The starting design was a 79-residue minibinder that lay against its target, a GNAT-family acetyltransferase from Micromonosporaceae, using its third and fourth helices and a long C-terminal loop.

Target sequence: MWRVRPAGVADRGAIEGVIRDRVRWLHRRGLPGSDAVAGALAGQAGTREFPVWVLVDGAEVVGCTSLYDESPAWLWTEEERARPGLFVASTWIHPRYAGQGVGCQLAWWALDHAARAGRVCVRRATVEPALVAYYRDVQGWRIVREVRRRDRAVTALTRRAQAMPGLLIPPYAA

Starting design: MSETARRLREALFSEPGDEEAAARAARALVREGRFDEALDVLEEAEREGRKEINERVFRRLFAMKPRPFLLIFFRYRPQ

Predicted starting complex, target first:
Amino acid sequence: MWRVRPAGVADRGAIEGVIRDRVRWLHRRGLPGSDAVAGALAGQAGTREFPVWVLVDGAEVVGCTSLYDESPAWLWTEEERARPGLFVASTWIHPRYAGQGVGCQLAWWALDHAARAGRVCVRRATVEPALVAYYRDVQGWRIVREVRRRDRAVTALTRRAQAMPGLLIPPYAA
Amino acid sequence: MSETARRLREALFSEPGDEEAAARAARALVREGRFDEALDVLEEAEREGRKEINERVFRRLFAMKPRPFLLIFFRYRPQ
């Protein structure tokens, strides 16, 4: 049974492993990726400052994500940021769970979680065109804008916080 | 490579690594919107075995205020 909960210090090794295994998997497929942040991101687990969460299947860590109360000011307007939302960052899913709908379930969970927390939306961003298409067409995110930073376009996406039909992951209860 | 990126590189490759100098240079690059320059140097240092100082510098970058939300640091398909 999949569950989402805050990451603790005990999860740091597993989180680091997820990130490094994901990058290795990408490299085997000729795709770019970097695990340079793996240790620093894993080290955020169990801290108050950095809200890292894990998706687990029993005792096994399937993936992780970070849920921030603030959204990047260089990507979202002051008016947009005045509306209470959650910013989803640094989502990593272990490649052994590829093709099992884990990404959608985590997205649905985040929308439901945001609604339960009194937020009006969830926000995210990516520089990968394939992910933009996937988020829009498969997960139902709305494109807000595209901002060019150096040689890359960063796409901002949002979706209304809401309960999601077909969500298998239970609500988090503190 | 910019002068600030050169300073970052020099600090990361010092023996012992100079975390303070590296953090200053990396934060300066991020504040100037030069995320990719900082990431390129940090990725080079990672490939060359400078893992411990890299982790410390990344912790410094994540702690910046206002938080830059360094989406670019995860460059490729995290999902």

The binder's third helix ran past target Arg149 and Arg150. Its fourth helix set Phe58 and Phe62 on a nonpolar patch formed by target Ala36, Val37, Ala40 and Phe50, and its loop crossed target Tyr68 and Trp74 to end beside Arg22 and Thr91. Every structure and binding outcome here was predicted by computer, not measured.

The first candidate edited the binder by Phe58His and Phe69Ile, and was predicted to bind far less strongly. Binder Phe58 had covered target Ala36, Val37 and Ala40, while Phe69 in the binder's loop had rested against target Tyr68, Pro72 and Phe87. Histidine is more polar than phenylalanine and isoleucine lacks its flat face, so either might have fitted poorly. The variant could not be placed reliably on the target, and neither edit was kept.

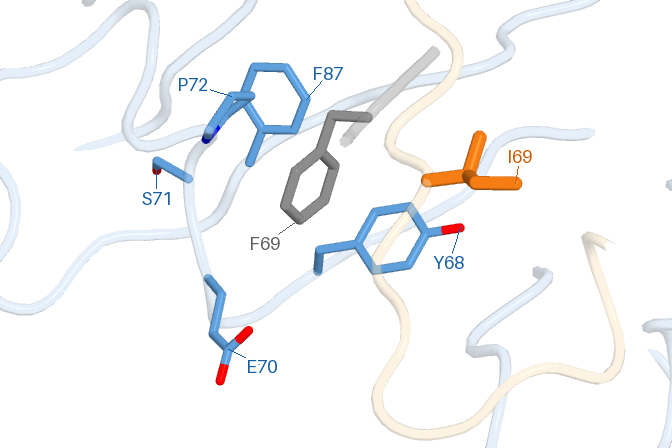
Phe69Ile is shown near target Tyr68, Pro72 and Phe87, with the old side chain gray, the new one orange and target residues blue. Here and below, any dashes link polar atoms that lie close in one sampled model; some don't hold up in repeat predictions, and the text doesn't count them.

Much weaker binding was computed for Glu55Ile with Pro68Arg. On the binder's fourth helix, Glu55 had touched target Gly39 near the like-charged Glu16, and binder Pro68 had made a backbone hydrogen bond to target Trp74. Losing proline may have made the loop too flexible, although no dependable structure supported that inference.

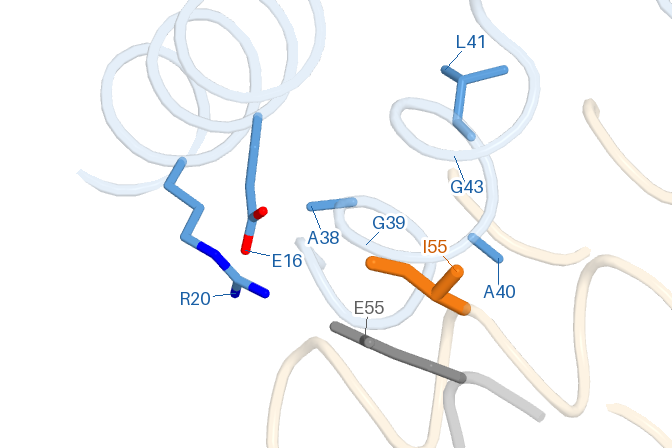
Glu55Ile is laid onto the earlier pose near target Glu16, Arg20 and Gly39.

In the Glu37Tyr and Lys51Glu variant, the binder's predicted hold was far weaker. Binder Glu37 had only grazed target Arg150, whereas binder Lys51 had formed a salt bridge with target Glu16. Reversing that charge could have set two acids against each other, but its effect could not be separated from that of the new tyrosine.

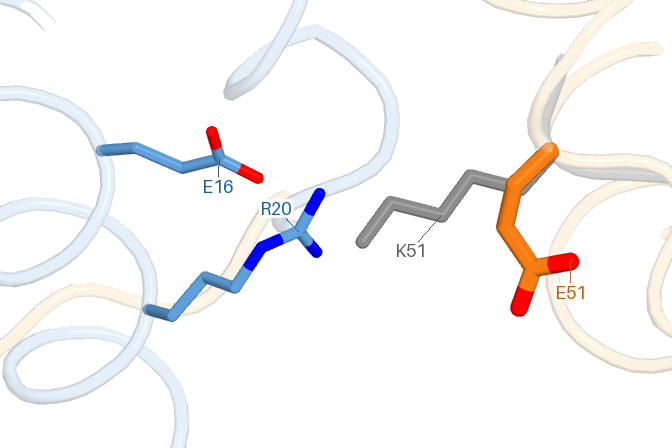
Lys51Glu is laid onto the earlier pose beside target Glu16 and Arg20.

The next change was Arg67Trp with Phe73Leu, and the modelled effect was a looser hold. In the binder's loop, Arg67 had leaned on target Tyr68 and paired with target Glu70, but tryptophan found no lasting partner. Binder Leu73 gained contact with target Arg149 and backbone hydrogen bonds to Arg150 and Arg152. Elsewhere, salt bridges appeared at binder Glu43 while binder Phe35, Lys51 and Phe58 lost contacts, and the gains apparently did not cover the losses.

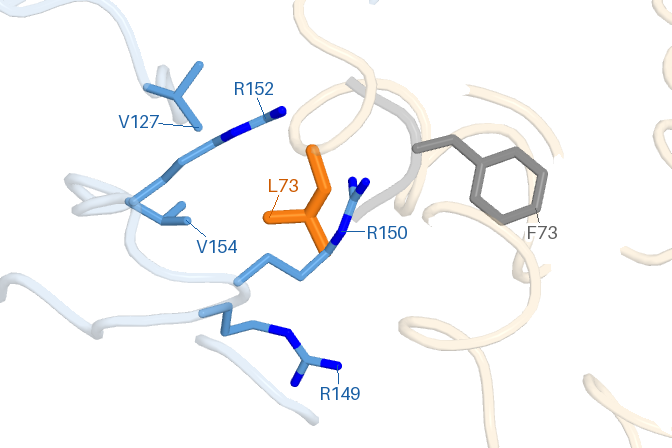
Phe73Leu is shown near target Arg149, Arg150 and Arg152, with the old binder laid onto the new pose.

With Phe58Asn and Gln79Glu present, the hold was expected to loosen greatly. Asparagine put a small polar group where the binder had covered a nonpolar patch, a plausible cost. The binder's terminal Gln79 had bonded to target Arg22 and Thr91 through its backbone, which glutamate shares, so those bonds offered no obvious explanation.

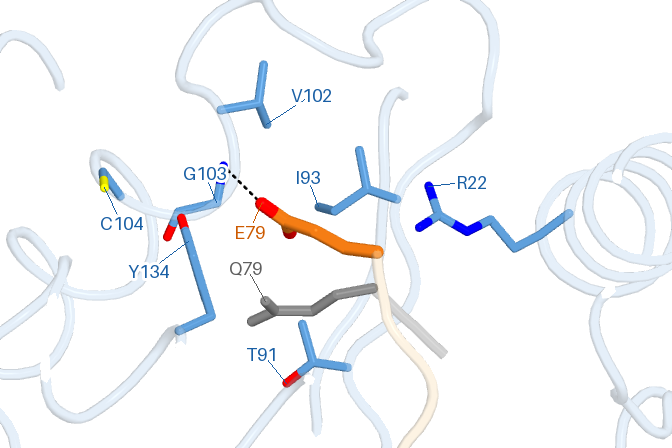
Gln79Glu is shown near target Arg22, Thr91 and Ile93.

When the binder was edited by Glu55Asn and Ala63Leu, it was predicted to bind far less strongly. Both edits lay on the fourth helix, one removing a charge beside target Gly39 and the other adding bulk at the edge of target Phe50. Asparagine is a poor helix former, which may have contributed, but the sparse original contacts did not explain so large a loss.

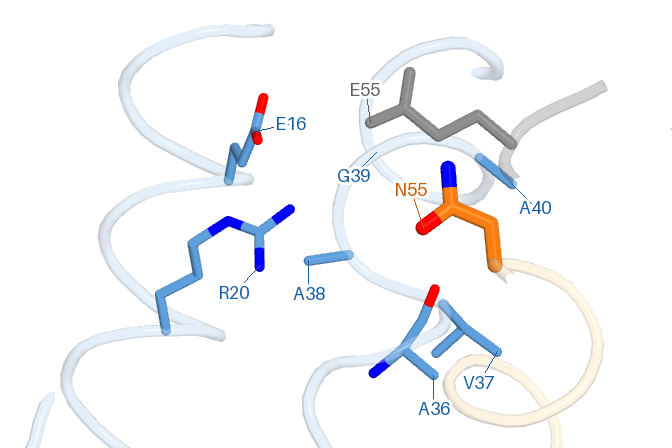
Glu55Asn is laid onto the earlier pose near target Glu16, Arg20 and Gly39.

Far weaker binding was computed for Phe58Asp with Leu71His. Aspartate brought a charge to the patch around target Val37, where shedding its water would probably be costly. Binder Leu71 had merely brushed target Val154, and with no trustworthy placement for the variant, the histidine's part was unknown. The starting design remained the best design so far.

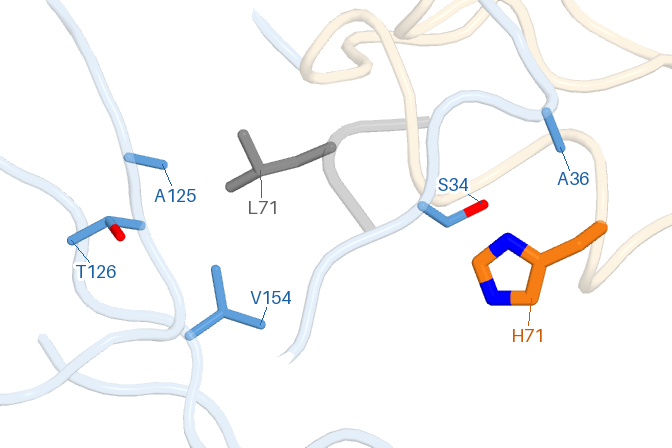
Leu71His is laid onto the earlier pose near target Ala125, Thr126 and Val154.

In the Phe58Leu and Ala63Lys variant, the predicted hold was stronger. Binder Leu58 touched only target Val37, less than the ring had covered, but unlike histidine, asparagine or aspartate it kept the position nonpolar. Binder Lys63 lay against target Phe50, which alanine had scarcely reached. Binder Arg59 also met target Ala40, while the salt bridge from binder Lys51 to target Glu16 disappeared, suggesting it was dispensable. Neither edit could be credited alone, and both were carried forward.

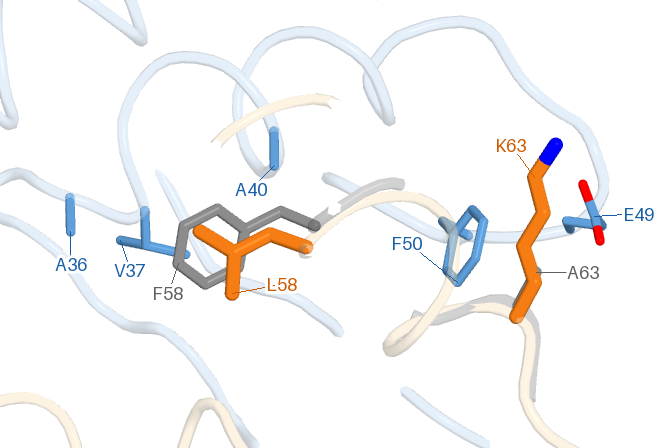
Phe58Leu and Ala63Lys are shown with target Ala36, Val37, Ala40 and Phe50.

On this new background the change was Lys51Phe with Arg67Tyr, and the predicted effect was a much looser hold. Binder Lys51 had been near the like-charged target Arg20, so removing its charge might have seemed harmless. Binder Arg67, however, had bonded to the backbone of target Glu49, touched Phe50 and Tyr68, and paired with Glu70. Tyrosine could not preserve that salt bridge, one possible cost of the pair.

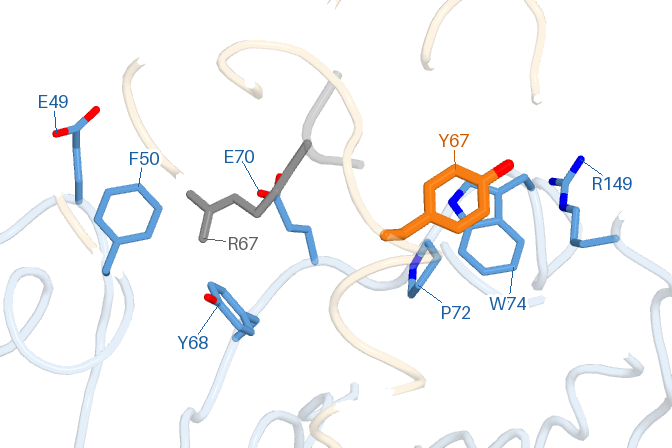
Arg67Tyr is laid onto the earlier pose among target Glu49, Phe50, Tyr68 and Glu70.

With Arg67Asn and Leu71Gln present, the hold was expected to tighten. Binder Asn67 gave up arginine's contacts and only skimmed target Tyr68, so the salt bridge was evidently not essential. At binder position 71, leucine had rested on target Val37, whereas glutamine hydrogen-bonded to target Ser66, Tyr68 and Ser90. An amide suits such hydroxyl-bearing residues because it can both donate and accept hydrogen bonds, and this may have offset the loss. Binder Leu39 and Glu43 also engaged target Arg150. This candidate became the best design so far.

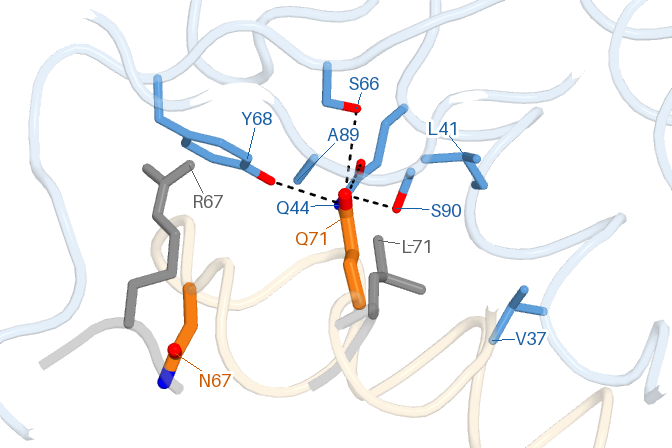
Leu71Gln and Arg67Asn are shown with target Gln44, Ser66, Tyr68 and Ser90.

Edited further by Arg59Met and Pro66Gln, the binder was predicted to bind far less strongly. Binder Arg59 had lain over target Gly39 and Ala40, donating a hydrogen bond to the glycine's backbone, and binder Pro66 had sat against target Glu49 and Phe50. Methionine's side chain cannot donate that bond and glutamine lacks proline's rigidity, so either loss could have mattered.

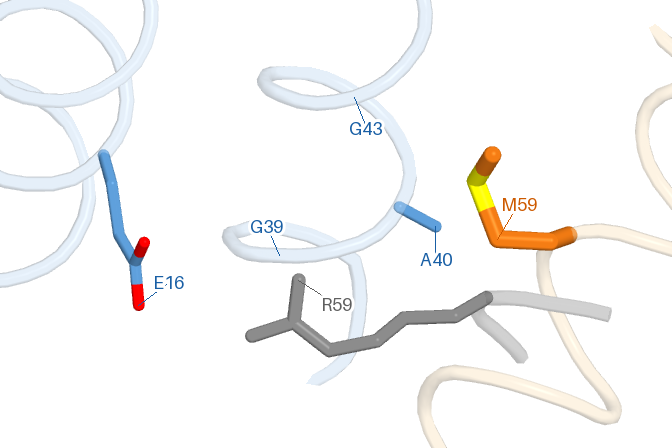
Arg59Met is shown near target Glu16, Gly39 and Ala40.

Much weaker binding was computed for Asp36Tyr with Phe62Leu. On the binder's third helix, Asp36 had formed a salt bridge with target Arg149. On its fourth, Phe62 had spread across target Val37, Ala40, Leu41 and Gln44. The pair removed a complementary charge and shrank a broad nonpolar side chain, possibly weakening separate anchors at once.

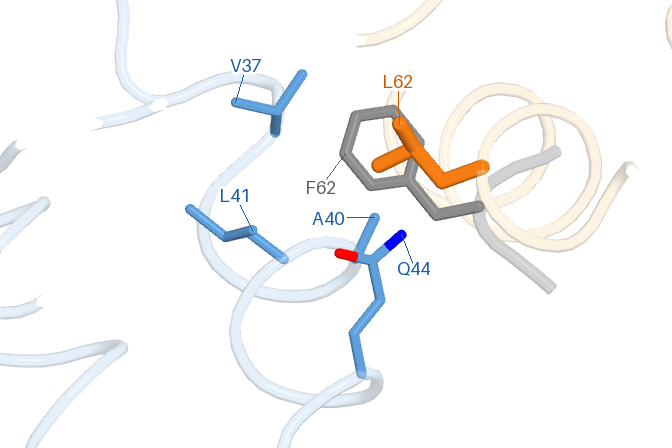
Phe62Leu is shown against target Val37, Ala40, Leu41 and Gln44.

In the Asp36Gln and Glu55Leu variant, the modelled hold was far weaker. Binder Asp36 had paired with target Arg149, and binder Glu55 by now paired with target Arg20. Neutral replacements could sustain neither salt bridge, which suggested that acids facing the target's arginines were useful, without showing which mattered more.

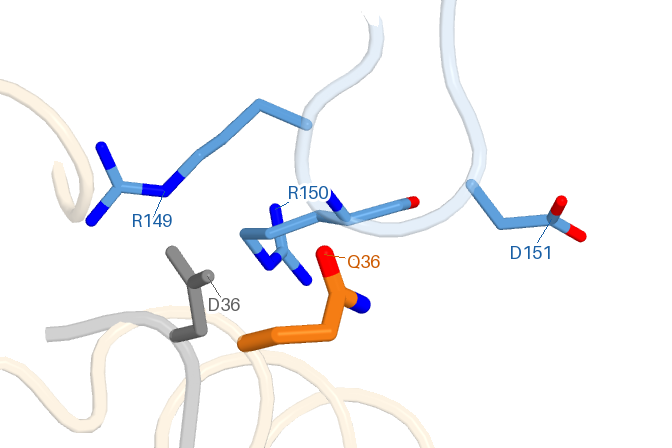
Asp36Gln is laid onto the earlier pose beside target Arg149, Arg150 and Asp151.

The next change was Leu39Tyr with Glu43Ala, and its computed effect was a much looser hold. On the binder's third helix, Leu39 had nestled against target Arg150, and Glu43 had bridged target Arg150 and Arg152. Alanine removed that charge pairing, while the larger tyrosine may have crowded the same site.

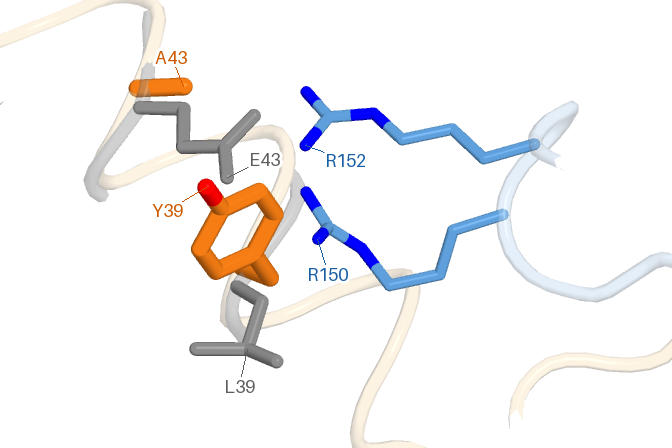
Leu39Tyr and Glu43Ala are laid onto the earlier pose beside target Arg150 and Arg152.

With Arg59Tyr and Gln71Leu present, the hold was expected to loosen sharply. Returning binder position 71 to leucine removed the amide beside target Ser66, Tyr68 and Ser90, while tyrosine replaced the arginine that had bonded to target Gly39. Lost hydrogen bonds were a reasonable explanation, though the variant yielded no reliable bound structure.

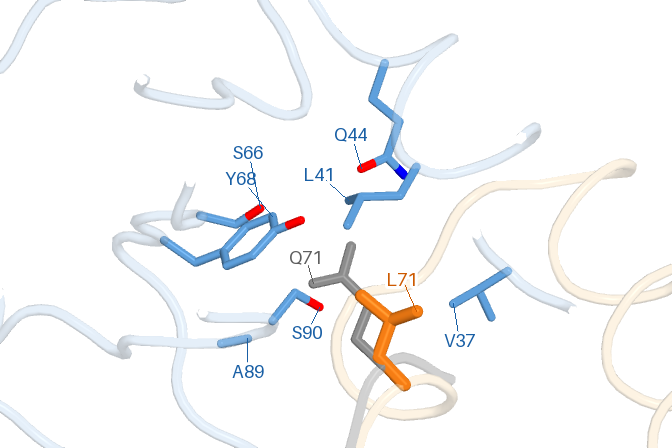
Gln71Leu is shown near target Ser66, Tyr68 and Ser90.

When edited by Tyr76Phe and Arg77Phe, the binder was predicted to bind about as strongly as before. Near the end of its loop, position 76 traded target Pro32 and Glu128 for Val37, and position 77 left target Leu26 for a glancing contact with Trp92. Binder Asp40 gained a salt bridge to target Arg152 as contacts with target Arg150 were lost. These exchanges may have balanced, and the edits were not kept.

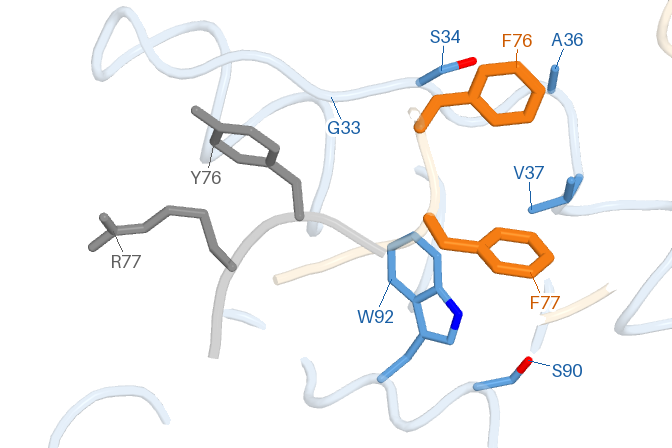
Arg77Phe and Tyr76Phe are shown near target Val37 and Trp92, with the old binder laid onto the new pose.

Far weaker binding was computed for Lys65Ile with Asn67Gln. Binder position 65 hardly reached target Phe50 before or after, and position 67 lost only a faint contact with target Tyr68, so local contacts did not explain the result. Elsewhere, binder Phe62, Phe69 and Gln71 lost contacts with target Leu41, Arg149 and Ser66, respectively, hinting at a wider shift in the fit.

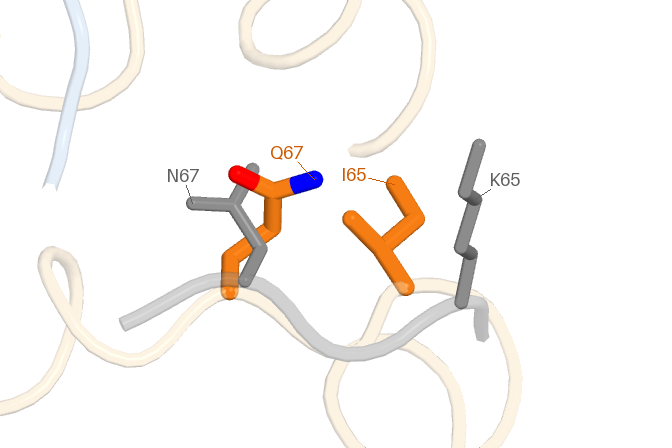
The binder edits Asn67Gln and Lys65Ile are shown, with no target residue close enough to be drawn.

In the Asn54Leu and Lys63Ala variant, the predicted hold was stronger. Binder Asn54 had made no steady contact, and leucine only just reached target Ala36. Binder position 63, by then at the fringe of target Phe50, stayed there on returning to alanine. Both new residues favor helices and may have steadied the fourth helix. Nearby, binder Lys65 took over from Pro66 against target Glu49 and Phe50, adding a salt bridge to the glutamate. Both edits were kept.

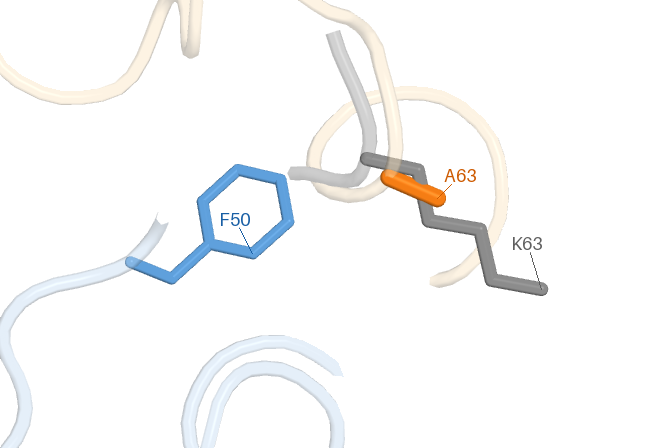
Lys63Ala is shown beside target Phe50.

This candidate was the best overall. It differed from the start by Asn54Leu, Phe58Leu, Arg67Asn and Leu71Gln, and was predicted to bind far more strongly, through a confidently modelled interface.

Final design: MSETARRLREALFSEPGDEEAAARAARALVREGRFDEALDVLEEAEREGRKEILERVLRRLFAMKPNPFLQIFFRYRPQ

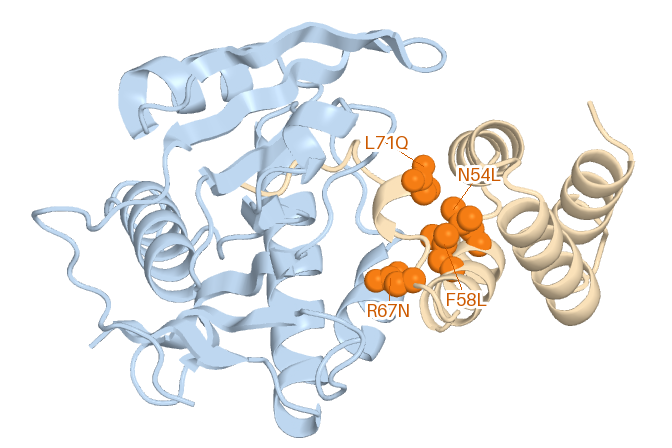
The whole final complex is shown with the target pale blue, the binder pale orange and the side chains that differ from the start as orange spheres.

Because edits came in pairs, the preferences of single positions remained inferences. The predictions favored acids facing the target's arginines: binder Asp36, Asp40 and Glu43 along target Arg149, Arg150 and Arg152, with binder Leu39 packed alongside, and binder Glu55 opposite target Arg20. Over target Ala36, Val37 and Ala40, they favored a nonpolar helix face, with leucine at binder positions 54 and 58 and phenylalanine at 62, flanked by Arg59.

In the binder's loop, they favored Lys65 beside target Glu49, and the amides Asn67 and Gln71. The amides' partners shifted between designs: in the final complex, Asn67 hydrogen-bonded to target Gln44 and Tyr68, while Gln71 made only a backbone bond to target Arg149. The predictions disfavored candidates that put polar residues at binder position 58 or aromatic rings at 67, neutralized the acids at 36, 43 or 55, or replaced binder Arg59, Pro66 or Pro68.